# Substitutions in a minibinder against an alkyl sulfatase C-terminal domain-containing protein

The target was an alkyl sulfatase C-terminal domain-containing protein from Actinomycetes, or possibly one domain of it.

Target sequence: MPADLLFDFAAVHINGKAAEGVDLRINLNFVAPGSQSGEPWHMWVRHGVLNARPGQADDAQLTVTGPKAALVALLLDPGHAAETIAKHSLPTDGDVSVLEILAGVTDTFDPQFNIVIP

Starting binder sequence: QNFTLYRLSEKFIDKDGKEIELIMRGIDYSDGIKKFALSSYDYDTGDIYYYPGTDSKEEIFNKFYKFLKENKQ

Binding was never measured, and all structures and outcomes described here were computational predictions.

## K63->L

Substituting leucine for binder K63 was predicted to weaken binding. This helix lysine had no stable contact with the target, so no lost interaction explained why the mutant could not be placed reliably. The starting design remained the parent sequence.

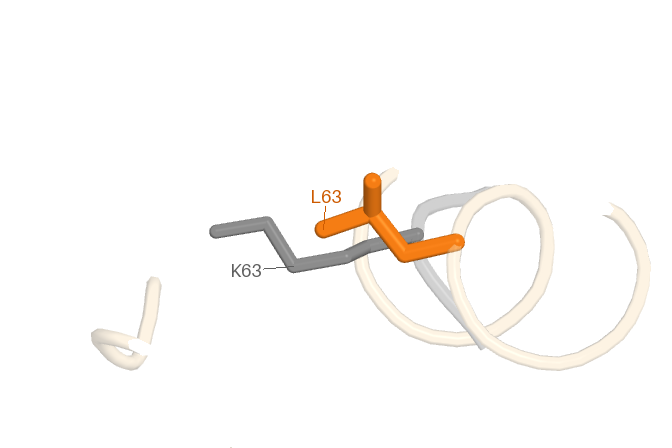
K63->L, with the old side chain gray and the new one orange; target residues, blue in other close-ups, are too distant to appear. Only one of the repeated predictions is pictured each time, with dashes for its possible hydrogen bonds; some don't hold up in repeat predictions, and the text doesn't count them.

## L5->F

The L5->F mutant was inferior by the score. In the binder's first strand, the leucine had rested against target L5, D8 and F9. With phenylalanine, the binding mode became uncertain, perhaps because the larger, rigid ring did not fit this space.

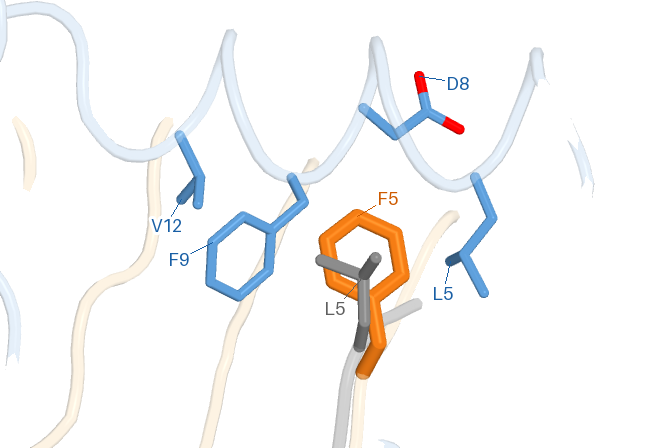
Binder L5->F beside target L5, D8, F9 and V12.

## D47->E

Predicted binding was reduced by D47->E in the fourth strand. The longer acid kept the salt bridge to target R46 and added a hydrogen bond to target H47, while binder N2 lost contact with target V116. The local contacts did not explain the decline.

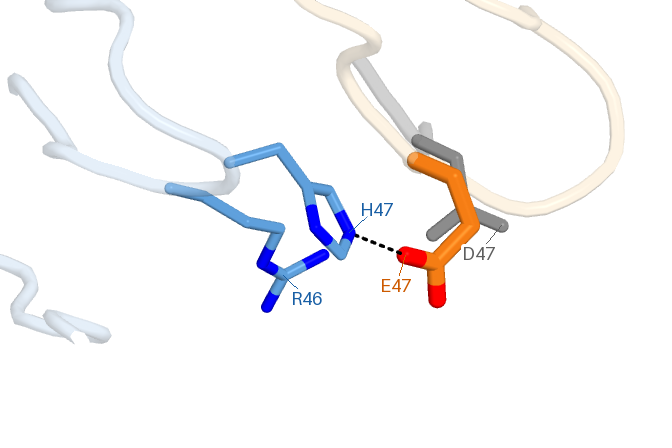
D47->E with target R46 and H47.

## S39->R

The modelled interaction became much weaker with S39->R. The small third-strand serine had lain against target V49, and the mutant had no dependable bound arrangement. A long, charged side chain was probably hard to accommodate against this hydrophobic residue.

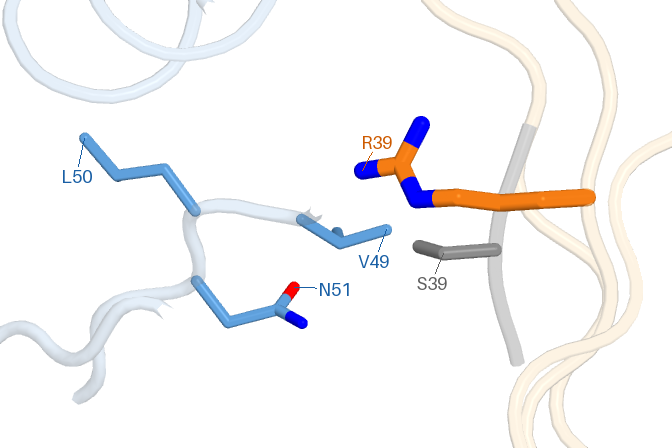
S39->R near target V49, L50 and N51.

## A37->F

A37->F left predicted binding essentially unchanged and was not retained. Whereas the third-strand alanine had only grazed target A11, phenylalanine packed against A11 and V12. Binder K35 gained hydrogen bonds to the target backbone at V12 and I14, but binder R25, K35 and I48 lost packing against target D8, H13 and N51, respectively. These changes may have offset one another.

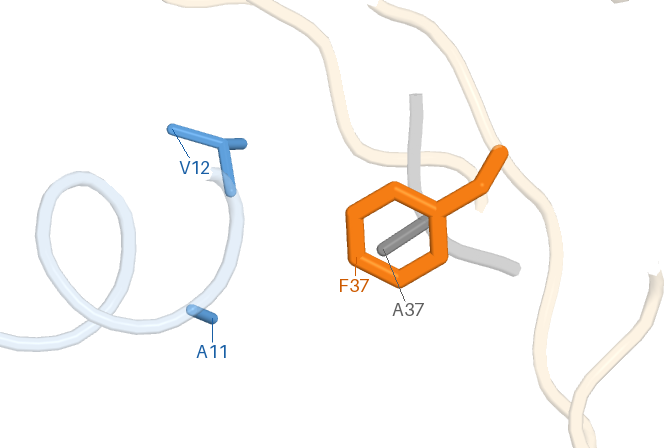
A37->F beside target A11 and V12.

## Y29->D

Y29->D was predicted to weaken binding greatly. The second-strand tyrosine had hydrogen-bonded to target H13 and leaned on target F113, and no convincing complex emerged without it. Aspartate presumably lacked both the reach and the aromatic surface for these interactions.

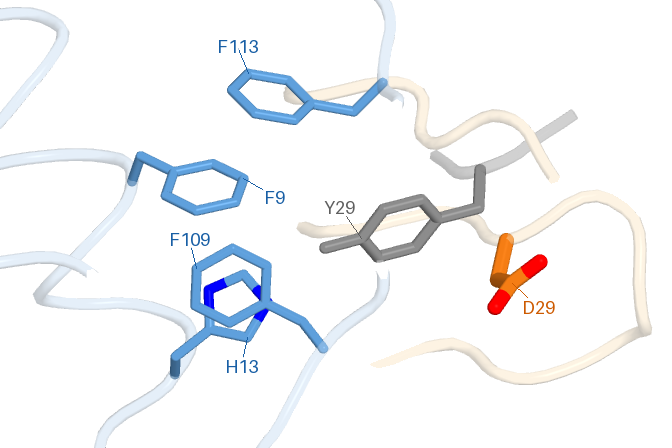
Y29->D with target F9, H13, F109 and F113.

## D42->Y/I48->D

The double mutant D42->Y/I48->D was superior by the score and became the parent sequence. Third-strand position 42 made no lasting target contact with either side chain. In the fourth strand, I48 had packed against target W44, R46 and N51, whereas D48 hydrogen-bonded to W44 and N51 and packed against W44 and V49. Binder R25 gained packing on target V12, and the backbone of binder G46 bonded to target R46, although binder Y50 lost contact with target V49.

A carboxylate can accept hydrogen bonds from tryptophan and asparagine, which offered a plausible explanation, but this mutant did not separate the two substitutions.

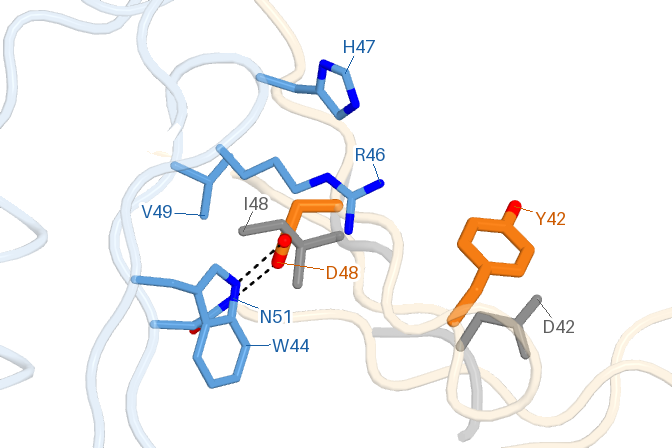
D42->Y/I48->D with target W44, R46, H47, V49 and N51.

## D48->A

Trimming the new aspartate with D48->A reduced predicted binding. Alanine still touched target V49 but lost the interactions with W44 and N51, and the bond from binder G46 to target R46 also disappeared. Added packing of binder L5 and Y49 on target L5 and H47, respectively, did not compensate. Because binder Y42 was still present, the result supported a contribution from the carboxylate itself.

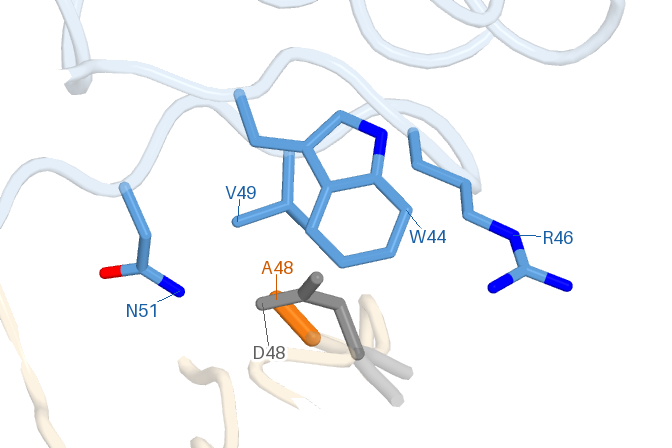
D48->A among target W44, R46, V49 and N51.

## P52->S

With P52->S the modelled interaction grew stronger, and the substitution was carried forward. Neither residue contacted the target persistently, so the interface gave no explanation. Serine may have suited the fourth strand better, since proline restricts the backbone and lacks an amide hydrogen.

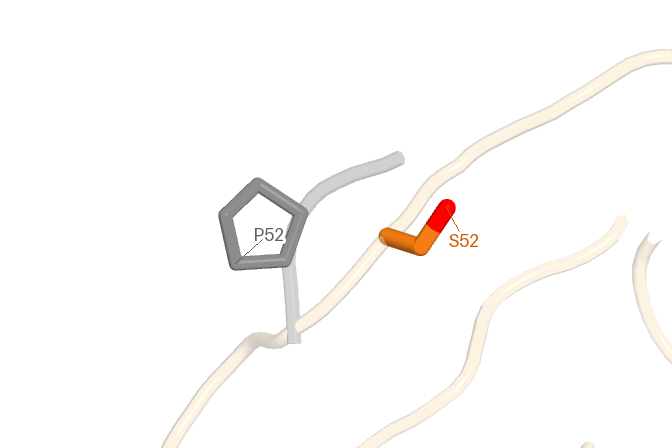
P52->S, with no target residue near enough to be drawn.

## D47->N

D47->N was inferior to the new parent sequence by the score. Aspartate had formed a salt bridge with target R46 and packed against H47. Asparagine instead touched target W44 and hydrogen-bonded to N51, with backbone bonds to R46 and H47. These neutral interactions apparently could not replace the charge pair.

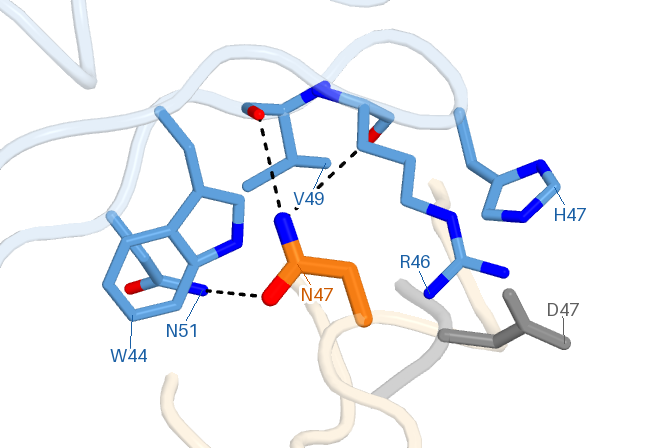
D47->N with target W44, R46, H47, V49 and N51.

## I23->N

Predicted binding was reduced when second-strand I23 became asparagine. Its marginal contact with target N51 vanished, as did hydrogen bonds from binder Y43 to target R53 and from the binder D48 backbone to target H47. Binder R25 and Y50 gained contacts with target L50 and H47, respectively. The effect may have been indirect, as isoleucine favors strands more than asparagine does.

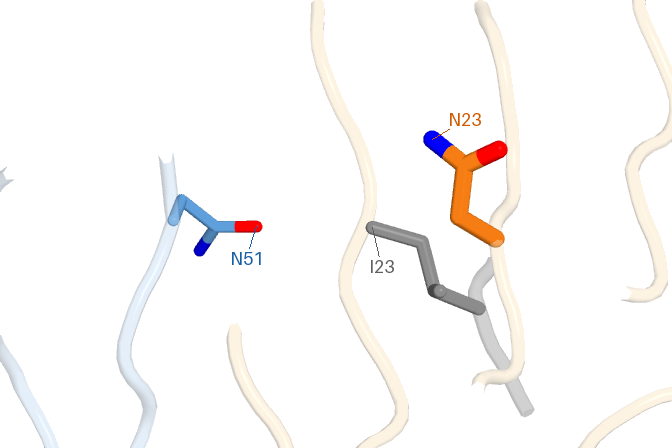
I23->N near target N51.

## L5->T/Y29->I

The L5->T/Y29->I mutant was far inferior by the score. Threonine merely brushed target L5, where leucine had covered L5, D8 and F9. Isoleucine at binder position 29 packed against target F113 but could not hydrogen-bond to H13, and binder F3 gained contact with target M1. Either the lost packing or the lost bond could have dominated.

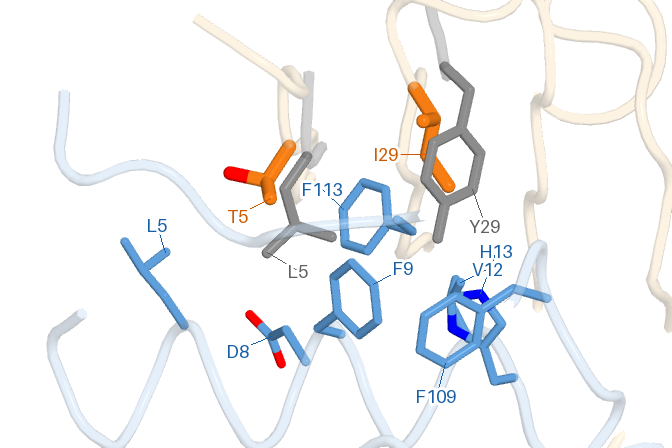
Binder L5->T/Y29->I with target L5, D8, F9, V12, H13, F109 and F113.

## G26->N/Y29->S

Together, G26->N/Y29->S made the modelled interaction much weaker. Second-strand position 26 only skimmed target V12 before and after, while S29 made no stable contact in place of the tyrosine's bond to target H13. Binder Y43 also lost its bond to target R53. The result agreed with the earlier Y29 replacements, although a cost from N26 could not be excluded.

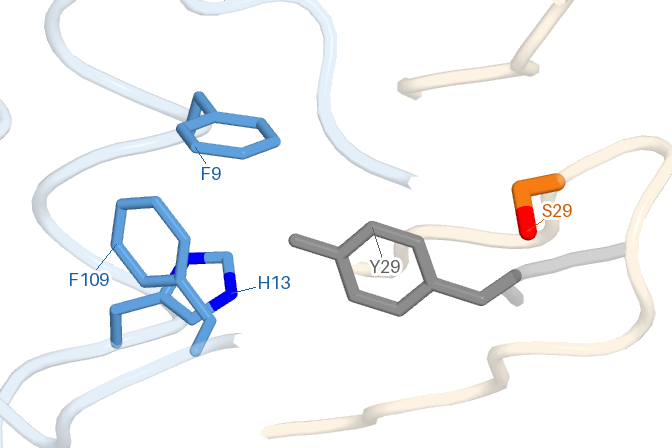
Y29->S beside target F9, H13 and F109.

## Q1->F/Y41->W

Q1->F/Y41->W sharply reduced predicted binding. In the binder's terminal loop, phenylalanine lightly touched target F113, where glutamine had held no contact. The third-strand tryptophan kept the tyrosine's packing on target W44 and extended it to R53, and binder R7 gained packing on target D8. These gains did not explain the outcome, and neither substitution was tested alone.

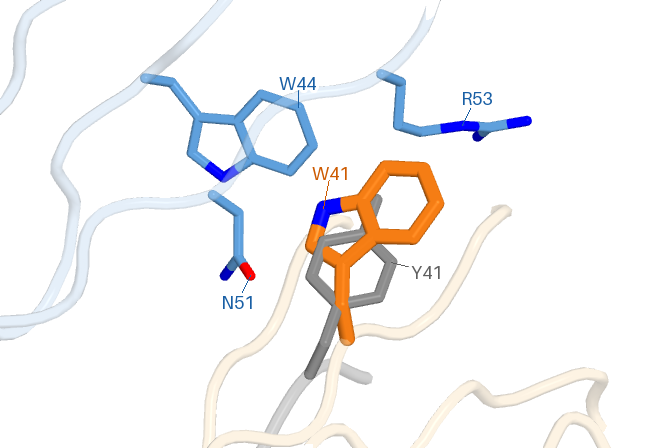
Y41->W with target W44, N51 and R53.

## I27->V/D47->E

Predicted binding was about unchanged by I27->V/D47->E, and the parent sequence was kept. In the second strand, valine retained contact with target F9 and V12 but no longer reached H13. Glutamate preserved the salt bridge to target R46 and exchanged packing on H47 for a hydrogen bond. Binder F3 and Y29 gained packing, while binder L5 lost target D8, and binder E21 and Y43 lost target R53. Opposing effects of the substitutions remained possible.

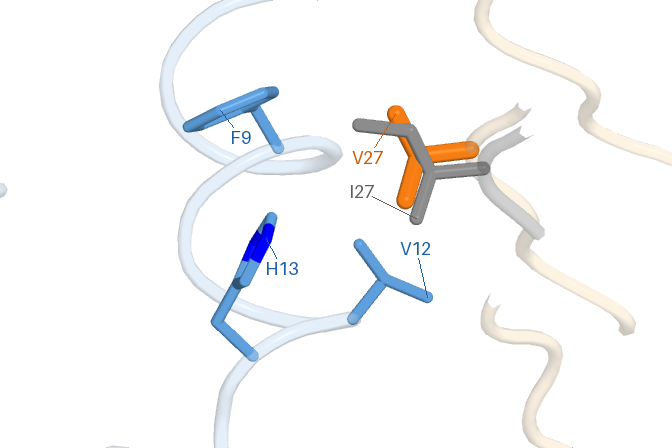
I27->V against target F9, V12 and H13.

## K63->L

Introduced into the current parent sequence, K63->L was predicted to strengthen binding and was retained. The helix position again had no stable target contact. Binder K35 gained a hydrogen bond to the backbone of target V12, and binder Y43 lost its bond to target R53. These indirect shifts did not clearly explain the gain, but the contrast with the starting design suggested that the effect depended on the sequence background.

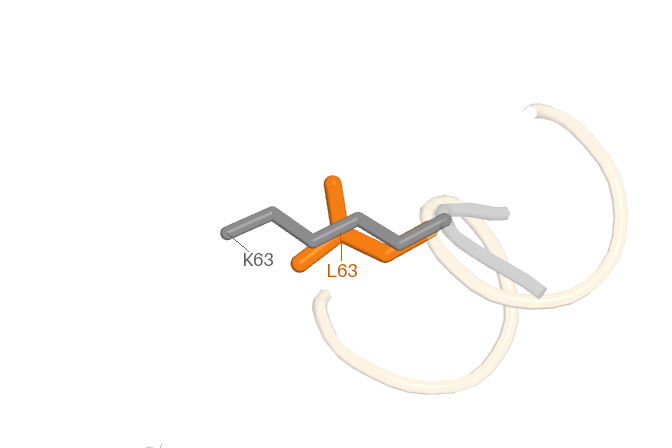
K63->L, with no target residue within drawing distance.

## R25->I

The R25->I mutant was far inferior by the score. From the second strand, arginine had packed against target D8, A11 and V12, formed a salt bridge with D8 and hydrogen-bonded to N51. Isoleucine kept only the packing on A11 and V12, and binder I27 and Y50 lost contact with target H13 and G48, respectively. Hydrophobic contact alone seemed insufficient here.

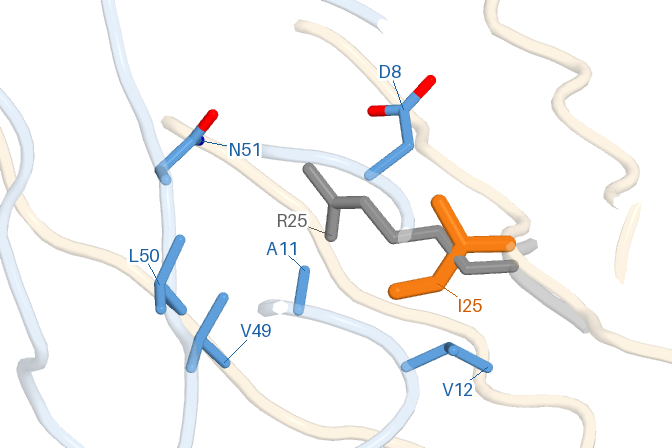
R25->I with target D8, A11, V12, V49, L50 and N51.

## R25->G/I33->S

R25->G/I33->S was predicted to weaken binding severely, and the mutant could not be positioned with confidence. Glycine removed the side chain that had linked target D8 and N51, whereas third-strand I33 had made no regular target contact. Given R25->I, loss of the arginine was a likely cause, though either substitution could also have destabilized the binder's sheet.

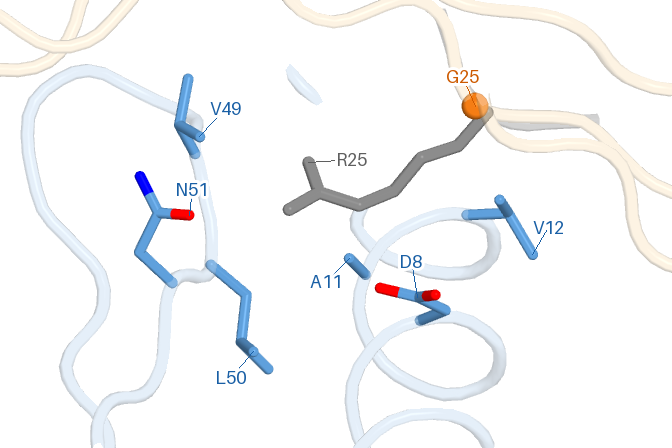
R25->G with target D8, A11, V12, V49, L50 and N51.

## D42->Y/I48->D/P52->S/K63->L

The best design carried these four substitutions. It was far superior to the starting design by the score, and its interface was predicted with confidence.

Final binder sequence: QNFTLYRLSEKFIDKDGKEIELIMRGIDYSDGIKKFALSSYYYDTGDDYYYSGTDSKEEIFNLFYKFLKENKQ

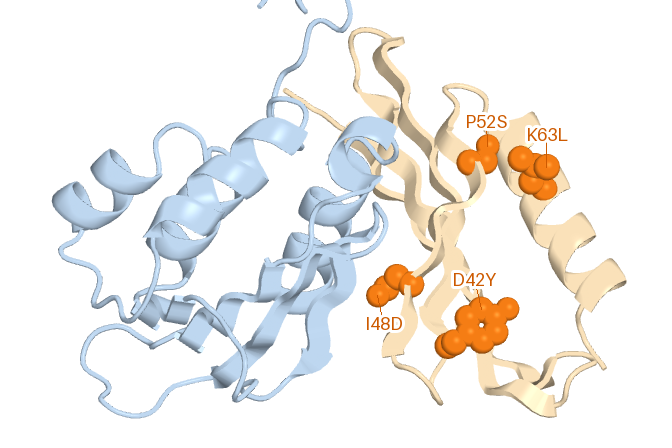
The final complex, with the target pale blue, the binder pale orange and side chains that differ from the start as orange spheres.

Along the target helix bearing D8, F9 and V12, the predictions favored hydrophobic packing from binder F3, L5 and I27, with leucine preferred over phenylalanine at position 5. They favored arginine at binder position 25, linking target D8 and N51, and tyrosine at 29, reaching target H13. Binder R7 and K35 added salt bridges to target D8 and D107, respectively, but were never varied.

Against the target segment from W44 to N51, the predictions favored a binder with an acid at 47 facing target R46, aspartate at 48 bonding to target W44 and N51, a small serine at 39 and tyrosine at 41. Away from the interface, they favored serine at 52 and, only in the later background, leucine at 63. They argued against replacing binder R25 or Y29, neutralizing D47 or D48, and placing arginine at 39 or asparagine at 23. Larger aromatic residues did not reliably improve predicted binding, even when they added contacts.